The binder covered a largely helical surface of an RNA polymerase sigma factor 70 region 4 type 2 domain-containing protein from Berryella intestinalis, where acidic side chains lay among hydrophobic ones and a few arginines. Every structure and outcome described here was a computed prediction, not a laboratory measurement.

Target sequence: MAGRWAAEYFEGVRRAVRDLADARALLESGGEQWRPDGGRGSGPSDPTAAAAIRLAELKAKREEWAEAASQCEAAIGEGLAVIEGVRAFFSMLYGDNGSEYADVLDMLYVDRLTVKQAARIMRCSEFTVKSRRARAIRWLDAVGKARALDLAERSVLCADRGDGGGGCGDA

Starting design, an 80-residue minibinder: MKLTEEEKRKIAEIERKFLELLREEFPGAPSLKEAKEFYKKKVKEYGIRPGKYAPEIRRAFRRALVKFVFEQEKKAKRRR

A model of the two together, with the target as the first chain:
């Protein structure tokens, strides 16, 4: 396997964000409006049994959608942690300005903004957005997901001592 | 990381509050730098100590900021 993993990984995060929204919409719509038809002699010889079967089928569908949502939430949660590893590393290099490397990933893959929209919010060129993304991706490809996640965990612990405390030489 | 349903609800409330604060403070879309300074000021002003929730609270502010910027873009388009 080539060492270029991070771009595809974040496309997966973007898909998971979309898929989570879809699953939640199905969960909100799929269960609450359904009522057993009161079918008193409309078809089956036991209308109560038919209603129970339909209810069991609905429950199984809702469990399927809930499981899909849970899987999406897990994927997104990991992606967010990887982004915090990017923030920790680039903030160590560049101070507060380094946080923008993580901001680009948040905007493009979690908020699902276009490059143009991200550039507008950051008050920079589209070229700069693409460059920061590319450099963050290259770093991730080089160090691997496990290292980024470890750095993210250490960064959260340091946050209890105060945001923006002096540069961490050793994050 | 993994949030309880109560924690998710609290984060959503914080996001809504940040959006209200942005609407009160900025007549137009701020730069990201201005927004980050505003975030630091409000976190300090309200005595918020995020602890392990710092990434989640920062993200709540970012979501509010994105919504606010889009609101300001719609207003600017109508005036043109």

The first mutant carried S31->Q, in a binder loop. With the starting design as the baseline, it was predicted to raise affinity. Glutamine rested on the target's R123 as serine had, while the binder's L32 gained contact with target E100 and lost a backbone hydrogen bond to I121. These exchanges offered no clear explanation, but the mutation was carried forward.

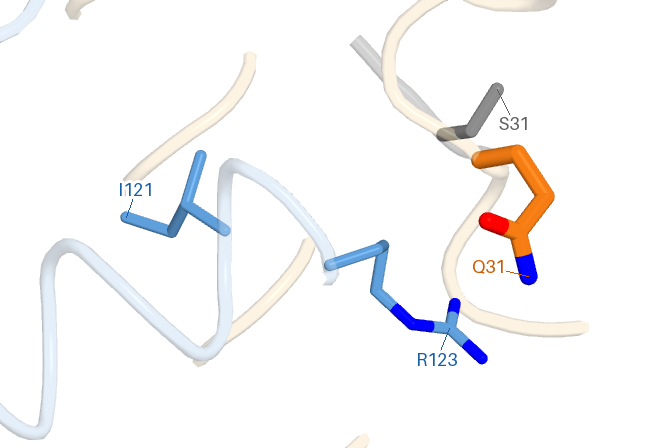
S31->Q near target I121 and R123, with the old side chain in gray, the new one in orange and target residues in blue. Only one of the repeated predictions is pictured each time, with dashes for its possible hydrogen bonds; the text goes by what most predictions agree on, which may be fewer bonds.

V66->L and F70->I came together in the binder's third helix. For binding, the pair was predicted to be strongly detrimental. Leucine kept valine's contacts with target L113 and I121, but isoleucine lost phenylalanine's hold on L113 and Q117, and the binder's V69 left I121. The shorter, branched side chain may have lacked the ring's reach, although neither mutation was tested alone.

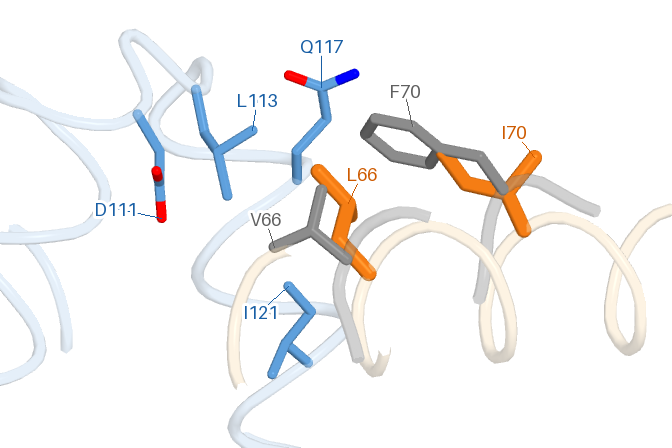
V66->L and F70->I near target L113, Q117 and I121.

Combining K8->R in the first helix with P55->H in the third severely compromised predicted affinity. Arginine lost lysine's salt bridge to target E73 and lay against the like-charged R24, while histidine gave up proline's packing on target E84. The binder also shifted on the surface, and the blame could not be divided.

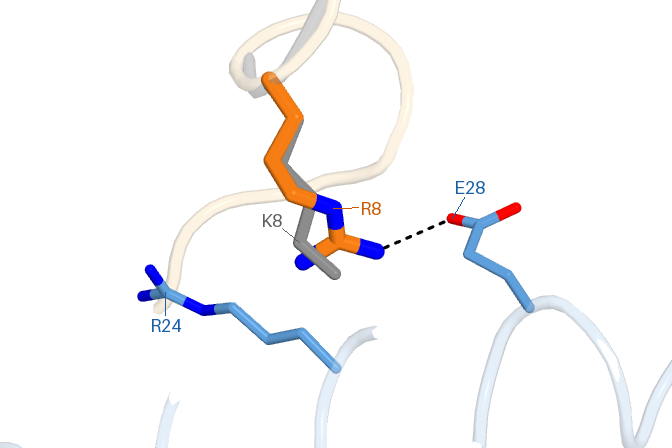
K8->R near target R24 and E28, with the old binder superimposed on the new pose.

Against the best design so far, R58->H in the third helix lowered predicted affinity. Arginine had formed a salt bridge with target E84 and leaned on R87 despite their like charges. Histidine only grazed R87 and D103, so the salt bridge seemed to have gone without a local replacement.

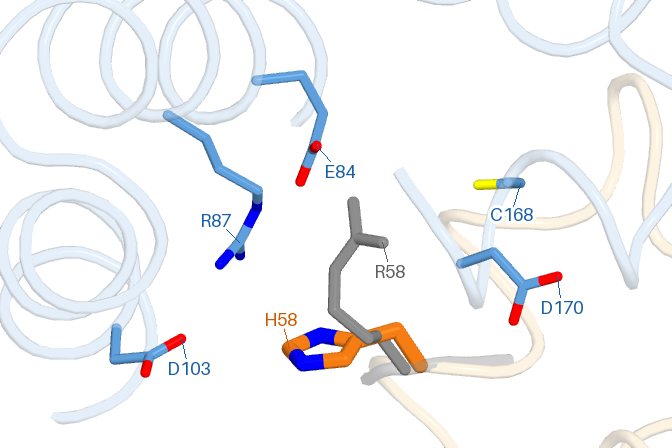
R58->H near target E84, R87 and D103.

Y39->T in the second helix, paired with R59->E in the third, was predicted to be highly detrimental, and no reliable binding pose emerged. Tyrosine had made no stable contact, whereas arginine had packed on target L80 and V110 and paired with D111. A carboxylate facing that aspartate was a plausible cause, though not an isolated one.

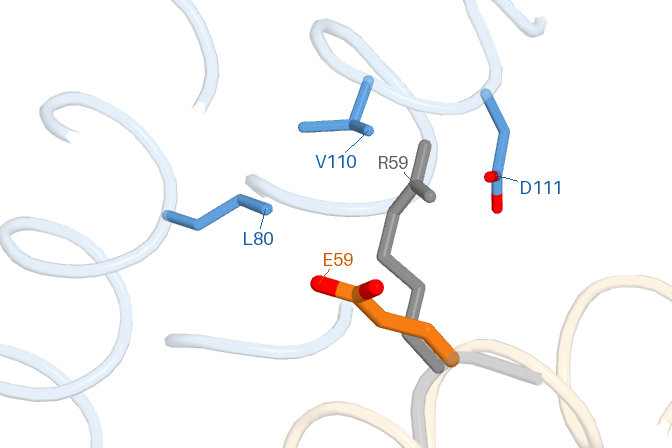
R59->E near target L80, V110 and D111, with the mutant superimposed on the earlier design's pose.

The reversion Q31->S, made together with P55->G, sharply compromised modelled affinity. Serine still touched target R123, but glycine lost proline's contact with E84. The reversion undid an earlier gain, and glycine's flexibility may also have loosened the third helix.

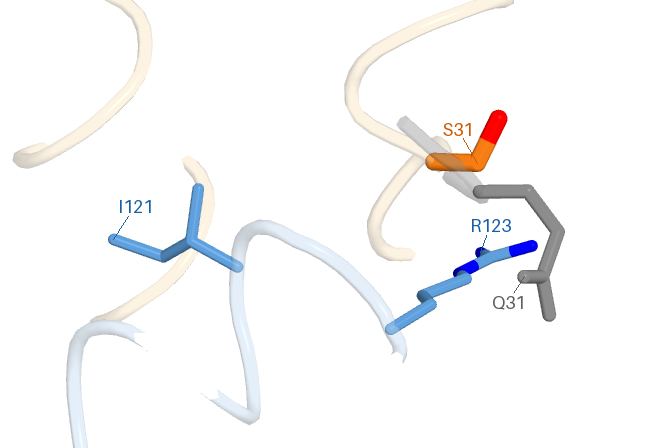
Q31->S near target I121 and R123.

Relative to the best design so far, R59->H was predicted to lower affinity greatly. Histidine kept the packing on target L80 and V110 but traded the salt bridge with D111 for a hydrogen bond to D106. The binder's K40 also lost its salt bridge to target D96. In this setting, the new bond apparently did not make up the difference.

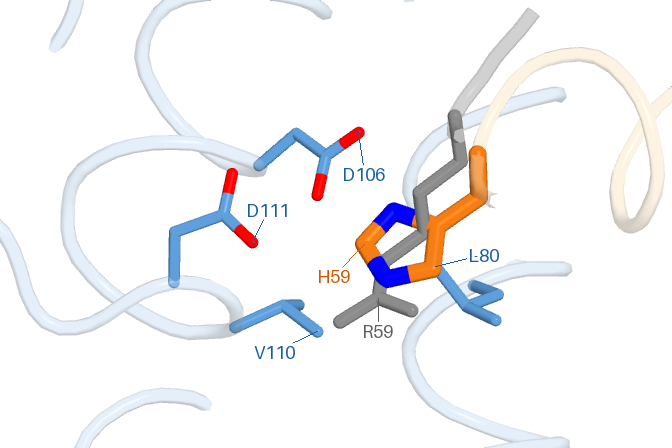
R59->H near target L80, D106, V110 and D111.

For binding, P55->R was predicted to be neutral. Arginine preserved proline's packing on target E84 and added L80, suggesting that proline was not essential here. Histidine and glycine had both lost the E84 contact, though each had come with a second mutation. Proline was retained.

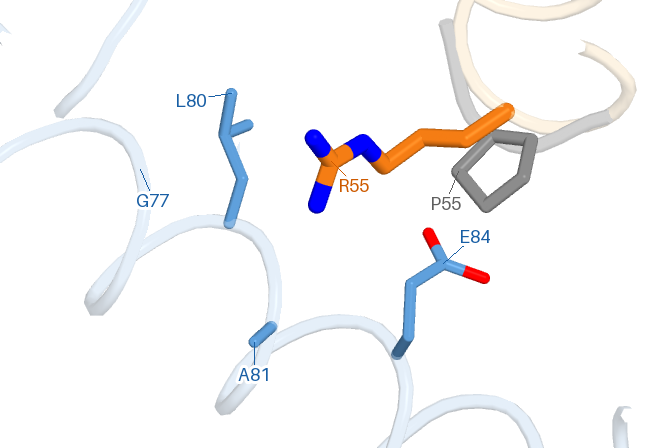
P55->R near target L80, A81 and E84.

G51->M, in the loop before the third helix, and R58->Y together compromised predicted affinity. Methionine settled on target D160, which glycine had only brushed. Tyrosine formed a hydrogen bond to target D103 but gave up arginine's contacts with E84 and R87. Losing E84 may again have mattered, though the two effects were not separated.

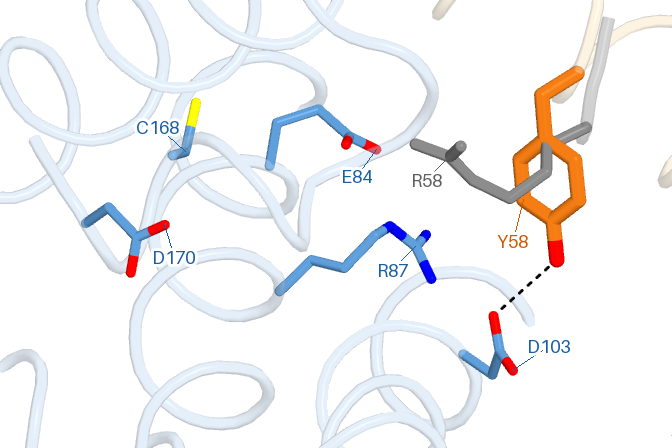
R58->Y near target E84, R87 and D103.

Compared with the best design so far, K40->A in the second helix plus F70->R lowered predicted affinity steeply. Alanine could not keep the salt bridge to target D96. Arginine merely skimmed D111, R112 and L113, where phenylalanine had packed on L113 and Q117, and the binder shifted position. A charged side chain probably suited the leucine poorly, but both mutations had removed contacts.

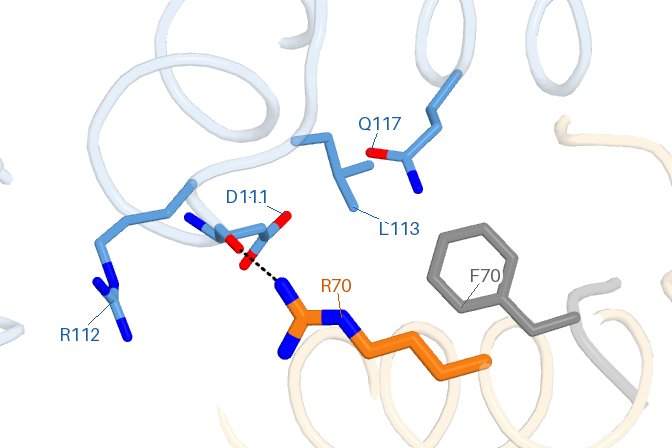
F70->R near target D111, R112, L113 and Q117.

Y39->K was expected to be neutral for binding, and was not kept. Neither side chain made a lasting contact with the target. The salt bridge from binder K40 to target D96 disappeared without evident cost, which suggested that it had contributed little.

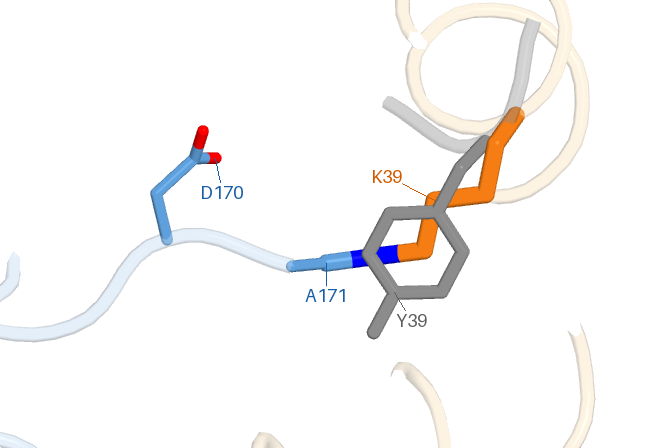
Y39->K near target D170 and A171.

The double mutation R58->H and R59->H boosted predicted affinity and became the best design so far, although each half had fared worse alone. H58 now packed on target E84 and formed a hydrogen bond to it, replacing arginine's salt bridge. H59 again exchanged D111 for a hydrogen bond to D106, and packed on L80, D106 and V110. The binder's P55 gained target L80 and A81, and its K2 bonded to target S70. Shortening both neighbours at once may have let the helix settle more closely.

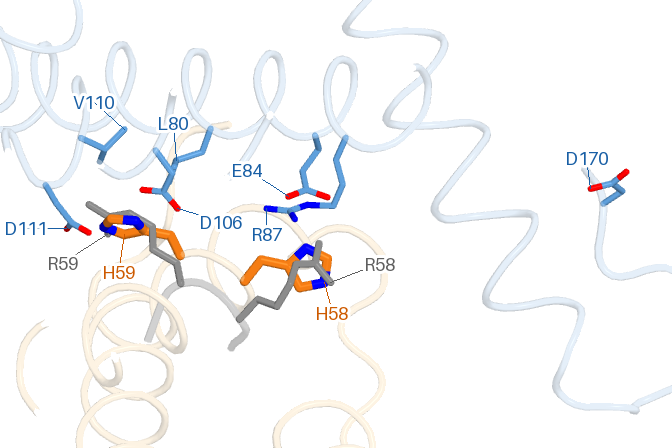
R58->H and R59->H near target L80, E84, R87, D106 and V110.

On this new baseline, R62->L in the third helix raised predicted affinity substantially and was carried forward. Arginine had formed a salt bridge with target D103 and packed on D106 and M107, but it had also sat near the positive R87. Leucine packed on D103, D106 and M107 without any charge. Hydrophobic fit and relief from repulsion apparently outweighed the lost salt bridge.

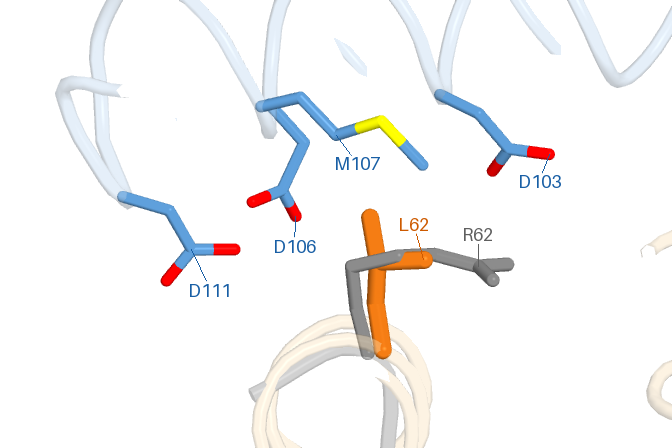
R62->L near target D103, D106 and M107.

G51->K with L62->A was predicted to be severely detrimental, leaving no dependable pose. Glycine had barely reached target V156 and D160, while leucine had covered D103, D106 and M107. Alanine was probably too small to do the same, although the lysine could also have interfered.

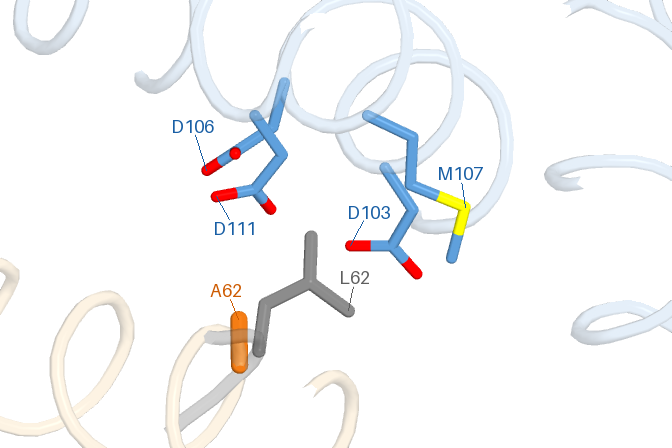
L62->A near target D103, D106 and M107, with the mutant superimposed on the earlier design's pose.

A54->L and L65->Y, both in the third helix, boosted predicted affinity and were kept. Alanine had only grazed target E84 and V156, whereas leucine packed on both and on S155 and A159. Tyrosine reached target I121 from a position that had made no stable contact. Both larger side chains extended the packing, so neither could claim the gain alone.

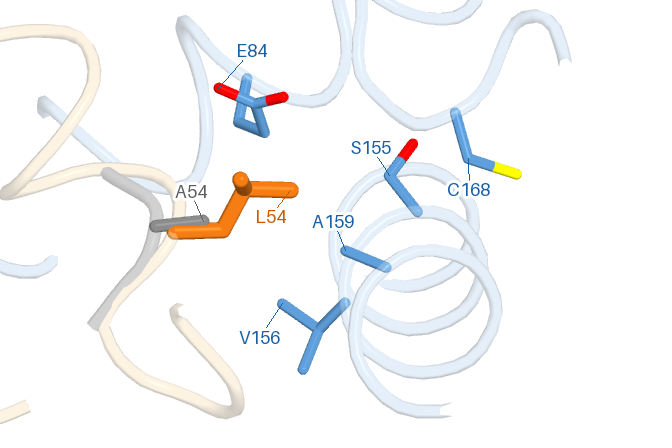
A54->L near target E84, S155, V156 and A159.

This last mutant was the best overall, combining S31->Q, A54->L, R58->H, R59->H, R62->L and L65->Y. It had a confidently modelled interface and was predicted to bind far better than the starting design.

Final design: MKLTEEEKRKIAEIERKFLELLREEFPGAPQLKEAKEFYKKKVKEYGIRPGKYLPEIHHAFLRAYVKFVFEQEKKAKRRR

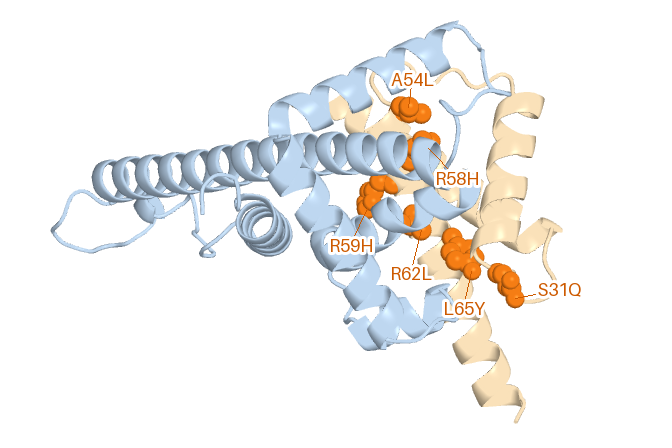
The whole final complex, with the target in pale blue, the binder in pale orange and the side chains that differ from the start as orange spheres.

The predictions favored an interface carried by the binder's third helix, with mostly uncharged side chains despite the target's many acidic residues. They favored leucine at binder position 62 against target M107, and histidines at 58 and 59, introduced as a pair, bonding to target E84 and D106. Larger side chains were favored jointly at 54 and 65, a leucine toward target V156 and a tyrosine toward I121, with V66 and F70 retained over target L113 and I121. Position 55 accepted proline or arginine, both packing on target E84, and glutamine was preferred to serine at 31 beside target R123.

The predictions argued against arginine at 62 and against a lone histidine at 58 or 59. Less certainly, because each came with another mutation, they disfavored alanine at 62, glutamate at 59, tyrosine at 58, glycine or histidine at 55, and isoleucine or arginine in place of the ring at 70.